# Fitting a nanobody to an HSP20-like chaperone

A phenylalanine sits in a helix of our target, just beyond a strand that runs leucine, lysine, threonine. The target is an HSP20-like chaperone, possibly a single domain of it, from Chytridiomycota incertae sedis, and the binder is a nanobody. Every structure and binding outcome here is a prediction, with no experiment behind it.

Target sequence: MLAPTVLWAQRTNEIFITIDLMDIENPTVNLTAEKLYFQGRSLGKDYEVELKFFNKIDPEASKQSITPRNAFFILIKEEKEKEYWPRLLEAKGKLHYLKTDFGRWKDEDDDDDVPNPMEGLDFSQVS

Starting nanobody: QVQLQESGGGLVQPGGSLRLSCIASGRTFSIDAVGWFRQVPGKERTFVSGIEIDDGDTYYVNSVKGRFTISRDRAKNTVYLQMNSLKPEDTAVYYCAAMENGRPFRYWGQGTQVTVSS

Computed backbone of the complex, before any changes:
């Protein structure tokens, strides 16, 4: 199986993750406080990725949306009002599939209680 | 530490061009991505363009697509922003920032002023 391109960004209390695969078929998503597991088929190829987080998230408060363009996740950090995570994953080092989501990136000093720009998008709650 | 220095700003007429440079020094091997941001007085810094250092993937905000081109020279530890067809609304202070595993660096250059006057 191949690893998909994964884009990510963070806020004080949220993590945004995009699995950059089109027309995902037969998706399997397993979200826990410690990890996100994704498996699916896209354009005739099978993909799999496991993201073991640096710190914990709240899976019951988190949301996901699978569309023809991608699979998108809004993960709620379990601990609120803490410093940004130094990295997405517990493991150190570079992973070629993990990329910066520049469109959602916000500097830690500029992040506040402004409305989420994703309000009104069609999401399903992750449980 | 990573240190960033911008250069290449200036005054230009509408329709003109400028090339900004962002030179990185220090522990540059830890840089995953470089982004260009711009700030108009009284407003937040906003994203303009970004590049992933290892594979060269590029990103642009919609208002600059087709006019701005980001590129890198890995041998010189330099990222460029070629700005063509400049408009008055592009007037701002331009900053570069380097990313490490998605965490923003606190170190920014001093910024370089771009002024597009009609």
């Amino acid at each position: 199986m191949l690893a998909p391109t994964v884009l990510w960004a963070q806020r004080t209390n949220e993590i945004f993750i995009t699995i950059d695969l089109m027309d995902i078929e037969n998706p399997t998503v397993n979200l826990t406080a410690e990890k996100l597991y994704f498996q699916g088929r896209s354009l005739g190829k099978d993909y799999e990725v496991e993201l073991k987080f640096f710190n914990k998230i709240d899976p019951e408060a988190s949301k996901q949306s699978i569309t023809p363009r991608n699979a998108f996740f809004i993960l709620i950090k379990e601990e609120k009002e803490k410093e940004y995570w130094p990295r997405l994953l517990e493991a150190k080092g570079k992973l070629h599939y993990l990329k910066t989501d520049f469109g959602r990136w916000k500097d830690e000093d500029d992040d506040d209680d402004v409305p989420n720009p994703m309000e009104g998008l069609d999401f399903s709650q992750v449980s | 530490q990573v240190q960033l220095q911008e250069s290449g700003g200036g005054l230009v007429q509408p329709g003109g061009s400028l090339r900004l440079s962002c030179i990185a020094s220090g522990r540059t091997f830890s840089i995953d991505a470089v982004g260009w941001f711009r700030q108009v007085p009284g407003k937040e810094r906003t994203f303009v363009s970004g590049i992933e250092i290892d594979d060269g993937d590029t990103y642009y905000v919609n208002s600059v697509k087709g006019r701005f081109t980001i590129s890198r020279d890995r041998a010189k530890n330099t990222v460029y922003l070629q700005m063509n067809s400049l408009k008055p609304e592009d007037t701002a202070v331009y900053y570069c920032a380097a990313m490490e595993n998605g965490r923003p660096f606190r170190y920014w250059g001093q910024g370089t002023q771009v002024t597009v006057s009609s």

Numbering is sequential along each chain, not by an antibody scheme. The starting nanobody, which has no reliable modelled position on the target, is the current lead as we begin.

## 1. Binder positions 103 and 106

Q: With valine in place of Arg103 and asparagine in place of Arg106, is predicted binding tighter or looser?

A: Neither; it roughly matches the current lead, which stays. The CDR3 loop sheds two positive charges, and neither replacement keeps steady contact with the target.

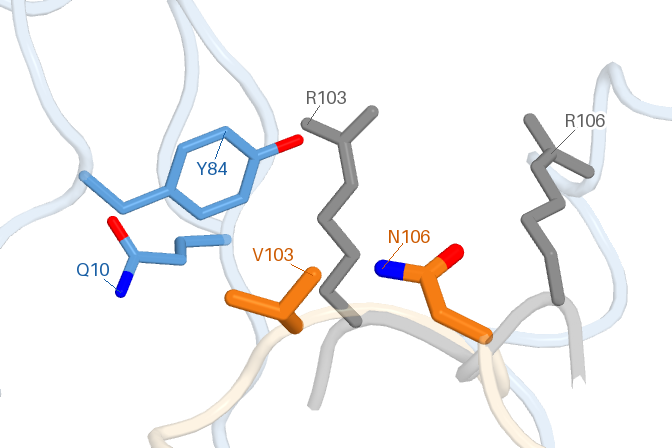
Valine in place of Arg103 and asparagine in place of Arg106 near target Gln10 and Tyr84, with the old binder overlaid on the new pose, old side chains gray, new ones orange and target residues blue. These views use one predicted model apiece and draw its polar contacts as dashes; some don't hold up in repeat predictions, and the text doesn't count them.

## 2. Binder positions 54 and 104

Q: Do tyrosine in place of Asp54 and phenylalanine in place of Pro104 improve or worsen predicted binding?

A: They worsen it. Aromatic rings in CDR2 and CDR3 offer more surface to bury, but the nanobody finds no dependable placement.

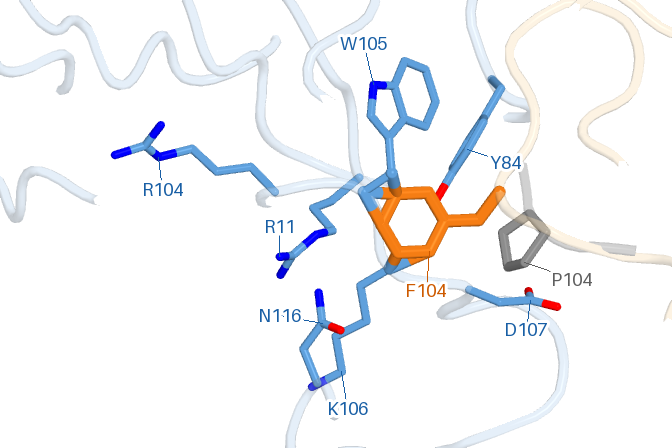
Phenylalanine in place of Pro104, overlaid on the old binder, near target Tyr84, Trp105 and Asp107.

## 3. Binder positions 52 and 99

Q: Do glycine in place of Glu52 and tryptophan in place of Met99 help or hurt?

A: They hurt, by prediction. CDR2 loses a side chain and CDR3 gains bulk, but with the pose unresolved, contacts cannot tell us why.

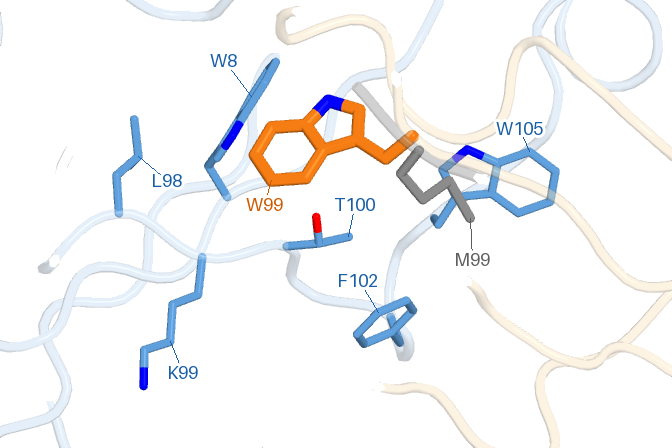
Tryptophan in place of Met99, near target Thr100, Phe102 and Trp105.

## 4. Binder positions 52 and 55

Q: Is binding tighter or looser with isoleucine in place of Glu52 and tyrosine in place of Asp55?

A: Looser, as modelled. CDR2 becomes less acidic and more hydrophobic without settling on the target.

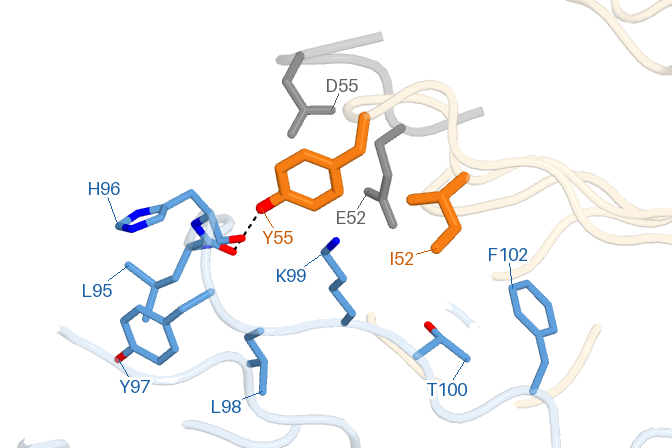
Isoleucine in place of Glu52 and tyrosine in place of Asp55, near target Leu98, Lys99 and Phe102.

## 5. Binder positions 31 and 35

Q: Do valine in place of Ile31 and tyrosine in place of Gly35 improve or worsen computed binding?

A: They worsen it. A ring needs room that glycine does not, so these CDR1 edits may cause crowding, though the pose is too uncertain to say.

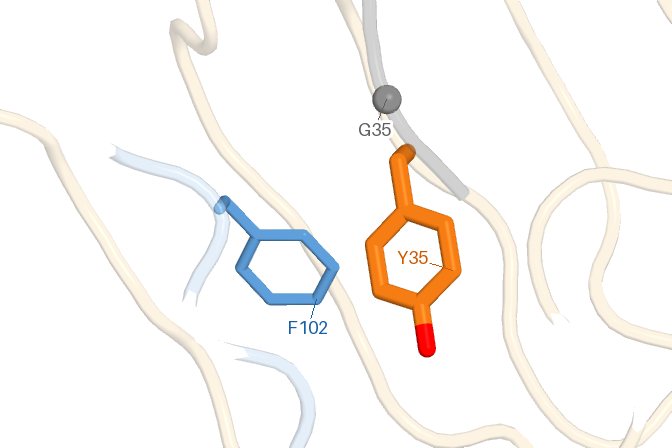
Tyrosine in place of Gly35, near target Phe102.

## 6. Binder positions 101 and 105

Q: Do lysine in place of Asn101 and tyrosine in place of Phe105 help or hurt?

A: Neither; predicted binding is about level. An added charge and hydroxyl in CDR3 leave the docking in doubt and the current lead in place.

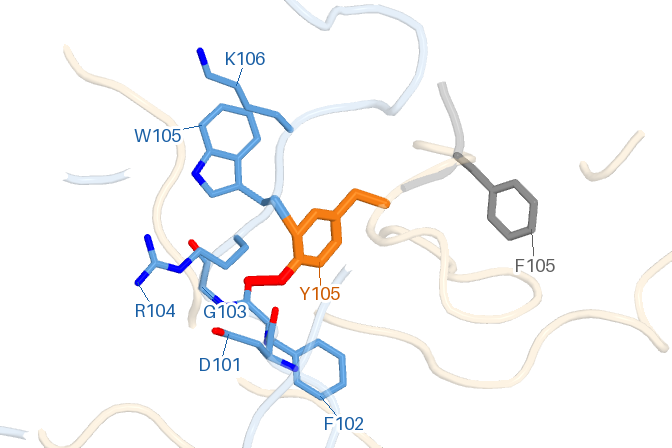
Tyrosine in place of Phe105, overlaid on the old binder, near target Phe102, Arg104 and Trp105.

## 7. Binder positions 104 and 105

Q: Do valine in place of Pro104 and asparagine in place of Phe105 make a tighter or looser binder?

A: Neither; expected affinity is much the same. CDR3 gives up a rigid proline and an aromatic ring, and no trustworthy interface appears.

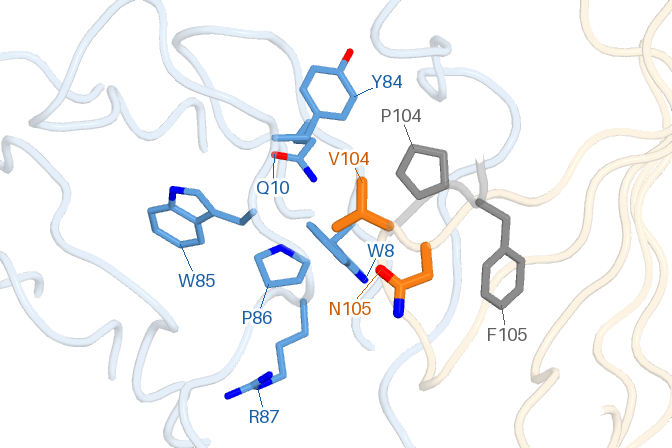
Valine in place of Pro104 and asparagine in place of Phe105, overlaid on the old binder, near target Trp8, Pro86 and Arg87.

## 8. Binder positions 99 and 101

Q: Do arginine in place of Met99 and leucine in place of Asn101 improve or worsen predicted binding?

A: They worsen it. One CDR3 position turns charged and the other nonpolar, with no dependable contacts to explain the result.

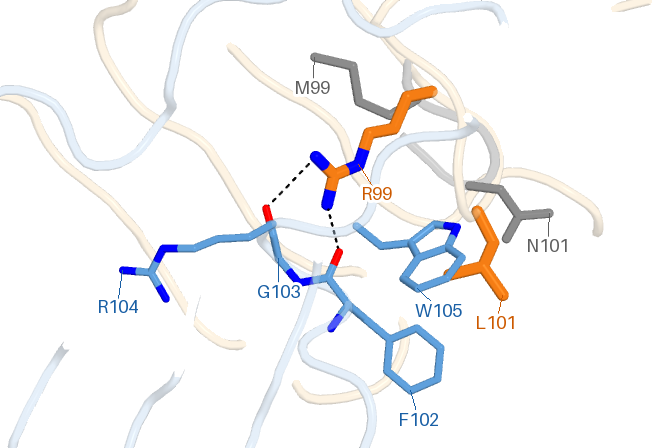
Arginine in place of Met99 and leucine in place of Asn101, overlaid on the old binder, near target Phe102 and Trp105.

## 9. Binder positions 32 and 104

Q: Do glutamate in place of Asp32 and phenylalanine in place of Pro104 help or hurt?

A: The prediction is that they hurt. The CDR1 acid lengthens, and the pose stays unsettled. Phe104 also features in candidate 2, which raises suspicion without isolating it.

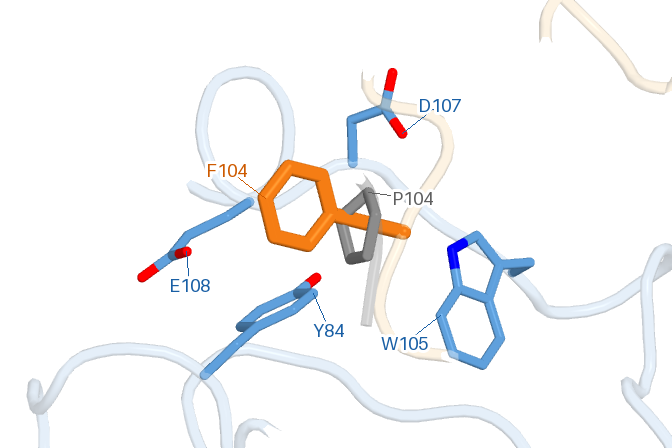
Phenylalanine in place of Pro104, near target Tyr84, Trp105 and Asp107.

## 10. Binder positions 52 and 104

Q: Is modelled binding tighter or looser with isoleucine in place of Glu52 and serine in place of Pro104?

A: Looser. Serine may make CDR3 more flexible, but without a credible pose that is conjecture. The starting nanobody remains the current lead.

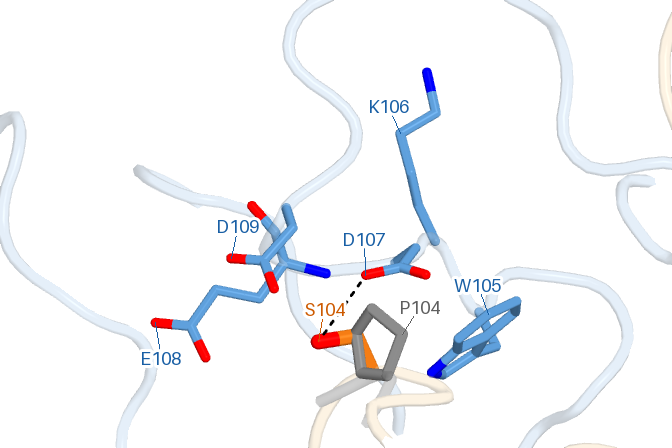
Serine in place of Pro104, overlaid on the old binder, near target Trp105, Lys106 and Asp107.

## 11. Binder positions 52 and 102

Q: Do tyrosine in place of Glu52 and asparagine in place of Gly102 improve or worsen predicted binding?

A: They improve it greatly, and this candidate becomes the current lead. A defined interface now appears. In CDR2, Tyr52 lies against target Lys99 and Phe102 and hydrogen-bonds to the backbone of Thr100.

In CDR3, Asn102 nestles among target Arg87, Leu89, Leu95 and Leu98. It pairs backbone to backbone with Leu88 and hydrogen-bonds to the main chain of Leu88, Leu89 and Ala91. An amide suits a loop with exposed backbone groups, while tyrosine offers both a ring and a hydroxyl. Either edit could anchor the pose, and we cannot divide the credit.

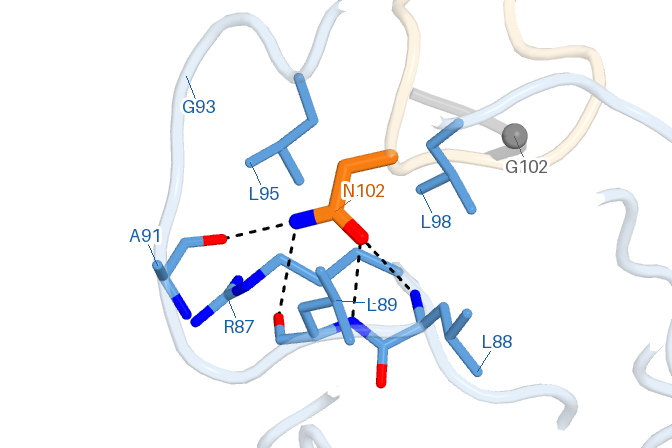
Asparagine in place of Gly102, overlaid on the old binder, among target Arg87, Leu88, Leu89, Ala91, Leu95 and Leu98.

## 12. Binder positions 57 and 105

Q: Do glycine in place of Asp57 and proline in place of Phe105 help or hurt?

A: They help, by prediction, and both pass into the current lead. CDR2 position 57 loses its salt bridge to target Lys99. In CDR3, Phe105 touches target Thr100, Phe102 and Trp105, whereas proline keeps only Trp105. Binder Met99 gains contact with target Phe102, while binder Asn101 stops resting on Leu95.

These contacts do not readily explain a gain. Perhaps proline steadies the loop or makes room for Met99.

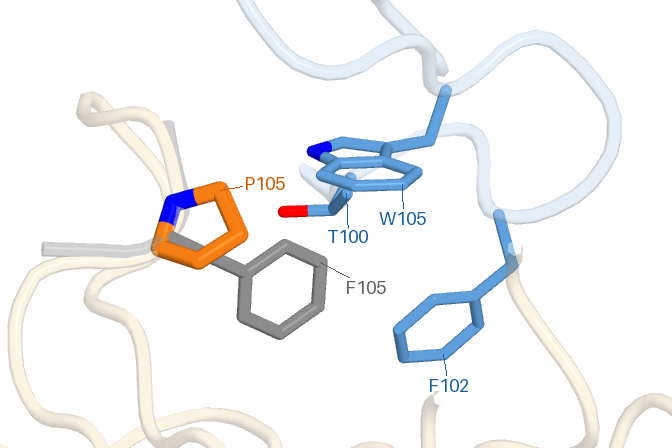
Proline in place of Phe105, beside target Thr100, Phe102 and Trp105.

## 13. Binder positions 30 and 35

Q: Is binding tighter or looser with histidine in place of Ser30 and proline in place of Gly35?

A: Looser, as computed. In CDR1, position 30 makes no lasting contact either way. Pro35 presses on target Phe102, which glycine only grazes, but binder Pro104 loses target Trp8. Like tyrosine in candidate 5, proline may fit poorly where glycine sits.

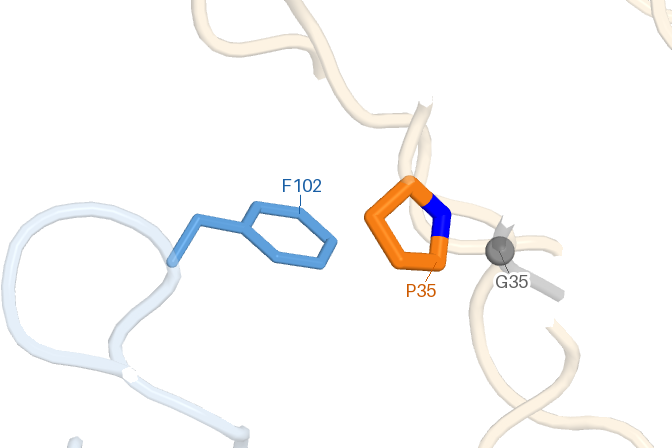
Proline in place of Gly35, beside target Phe102.

## 14. Binder positions 101 and 104

Q: Do serine in place of Asn101 and phenylalanine in place of Pro104 improve or worsen predicted binding?

A: They worsen it. Ser101 keeps the hydrogen bonds to target Trp8 and Leu98 but drops the one to Leu95. Pro104 rests on target Trp8 and Pro86; phenylalanine instead reaches Gln10, Tyr84, Trp105 and Asp107 and pairs with the Pro86 backbone.

The salt bridge to target Lys94 passes from binder Asp32 to Asp54, and binder Arg103 no longer leans on Arg87. The larger ring may be shifting the loop.

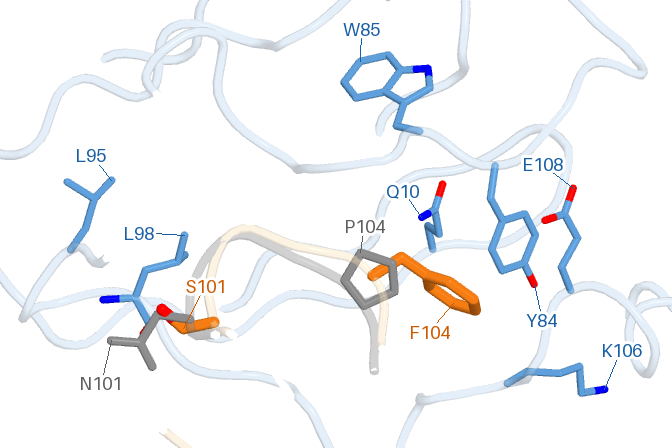
Phenylalanine in place of Pro104 and serine in place of Asn101, near target Gln10, Tyr84, Leu95 and Leu98.

## 15. Binder positions 32 and 50

Q: Do alanine in place of Asp32 and leucine in place of Gly50 help or hurt?

A: They hurt predicted binding badly. Alanine cannot keep the CDR1 salt bridge to target Lys94. In CDR2, Leu50 sits against target Phe102, which glycine merely brushes, but binder Tyr52 and Tyr59 both lose that ring, and Tyr52 loses its hydrogen bond to Thr100. Leucine probably crowds out the tyrosines, though the missing charge may matter too.

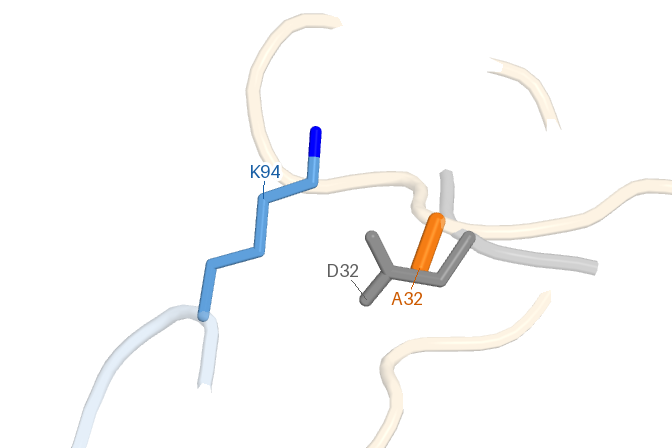
Alanine in place of Asp32, beside target Lys94.

## 16. Binder positions 30 and 103

Q: Do glycine in place of Ser30 and valine in place of Arg103 make a tighter or looser binder?

A: Looser, in the model. Gly30 just skims target Lys94. Valine keeps arginine's contact with target Arg87 while removing a like-charge pairing. Binder Glu44 gains a salt bridge to target Lys106, and binder Asn102 gains contact with Arg87. All this looks favorable, so the contacts leave the loss unexplained.

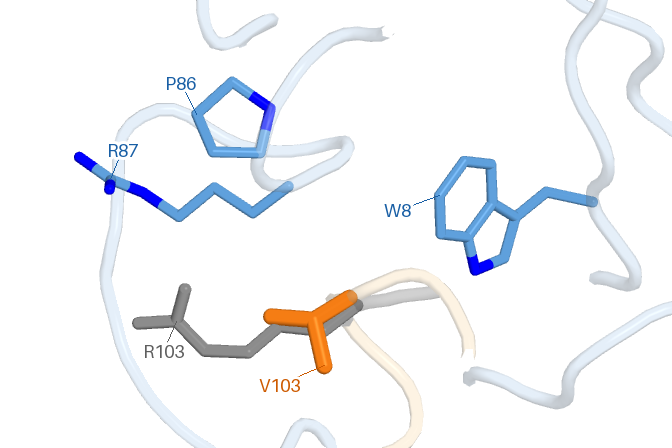
Valine in place of Arg103, near target Trp8, Pro86 and Arg87.

## 17. Binder positions 99 and 101

Q: Do tryptophan in place of Met99 and serine in place of Asn101 improve or worsen predicted binding?

A: They improve it, and both join the current lead. Like methionine, Trp99 lies against target Thr100 and Phe102, but it adds a hydrogen bond to Thr100. Ser101 again holds target Trp8 and Leu98 while releasing Leu95. Binder Phe47 gains target Trp105 and Asp54 bridges to Lys94, while binder Pro104 loses Trp8 and Trp108 loses Trp105.

Tryptophan's broad ring and NH group plausibly suit this spot. Yet these edits appear separately in candidates 3 and 14, both predicted losses, so context evidently matters.

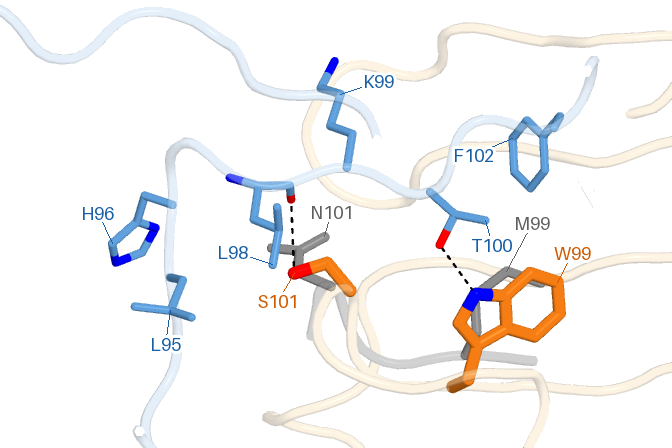
Serine in place of Asn101 and tryptophan in place of Met99, near target Leu95, Leu98, Thr100 and Phe102.

## 18. Binder positions 52 and 99

Q: Do glycine in place of Tyr52 and phenylalanine in place of Trp99 help or hurt?

A: They hurt severely, by prediction. Glycine forfeits tyrosine's contacts with target Lys99, Thr100 and Phe102. Phe99 still meets Thr100 and Phe102, but its ring cannot donate a hydrogen bond.

Binder Asp32 loses target Lys94, Phe47 loses Trp105, and Ser101 switches its backbone partner from Leu98 to Leu95. New contacts from binder Arg45 to target Asp110 and binder Trp108 to target Trp105 do not compensate. Losing the hydrogen bonds to Thr100 is one likely cause.

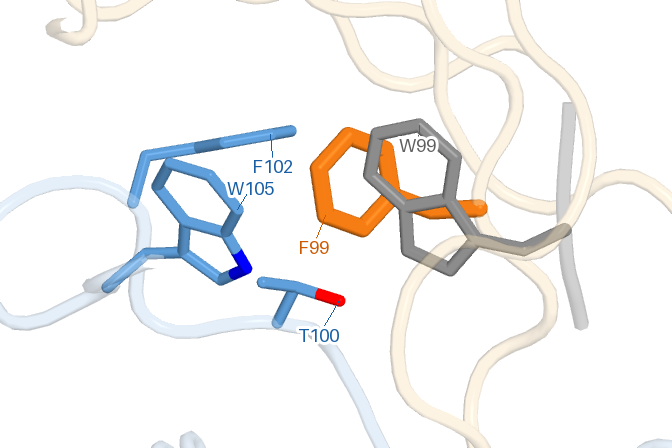
Phenylalanine in place of Trp99, beside target Thr100, Phe102 and Trp105.

## What this target wants

Candidate 17 is the best overall, with a confidently modelled interface and far better predicted binding than the start. It carries Tyr52, Gly57, Trp99, Ser101, Asn102 and Pro105.

Final nanobody: QVQLQESGGGLVQPGGSLRLSCIASGRTFSIDAVGWFRQVPGKERTFVSGIYIDDGGTYYVNSVKGRFTISRDRAKNTVYLQMNSLKPEDTAVYYCAAWESNRPPRYWGQGTQVTVSS

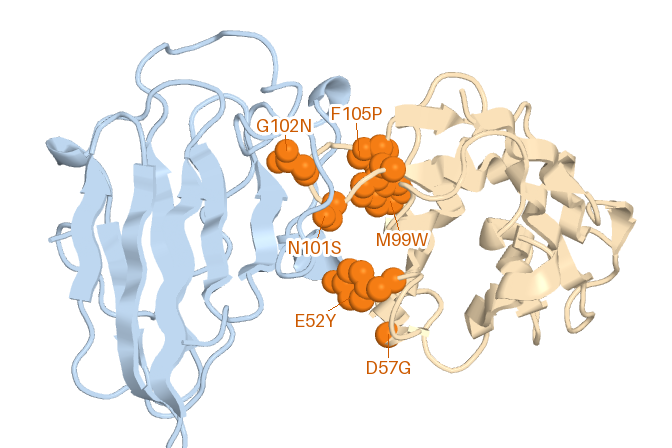
The whole final complex, target pale blue and binder pale orange, with side chains that differ from the start as orange spheres.

The predictions favor surrounding target Phe102 with aromatic side chains at binder positions 47, 52, 59 and 99, with Tyr52 and Trp99 also hydrogen-bonding to Thr100. They favor compact polar residues at binder positions 101 and 102, engaging the target backbone at Leu98 and from Leu88 to Ala91. Binder Phe37, Phe47 and Pro105 cover target Trp105, while Asp32 and Asp54 pair with Lys94, and Asp55 with Lys99.

They disfavor bulk at binder Gly35 and Gly50, phenylalanine at position 104, and removing the hydrogen-bonding rings at 52 and 99. Because every edit arrives with a partner, each of these preferences remains an inference.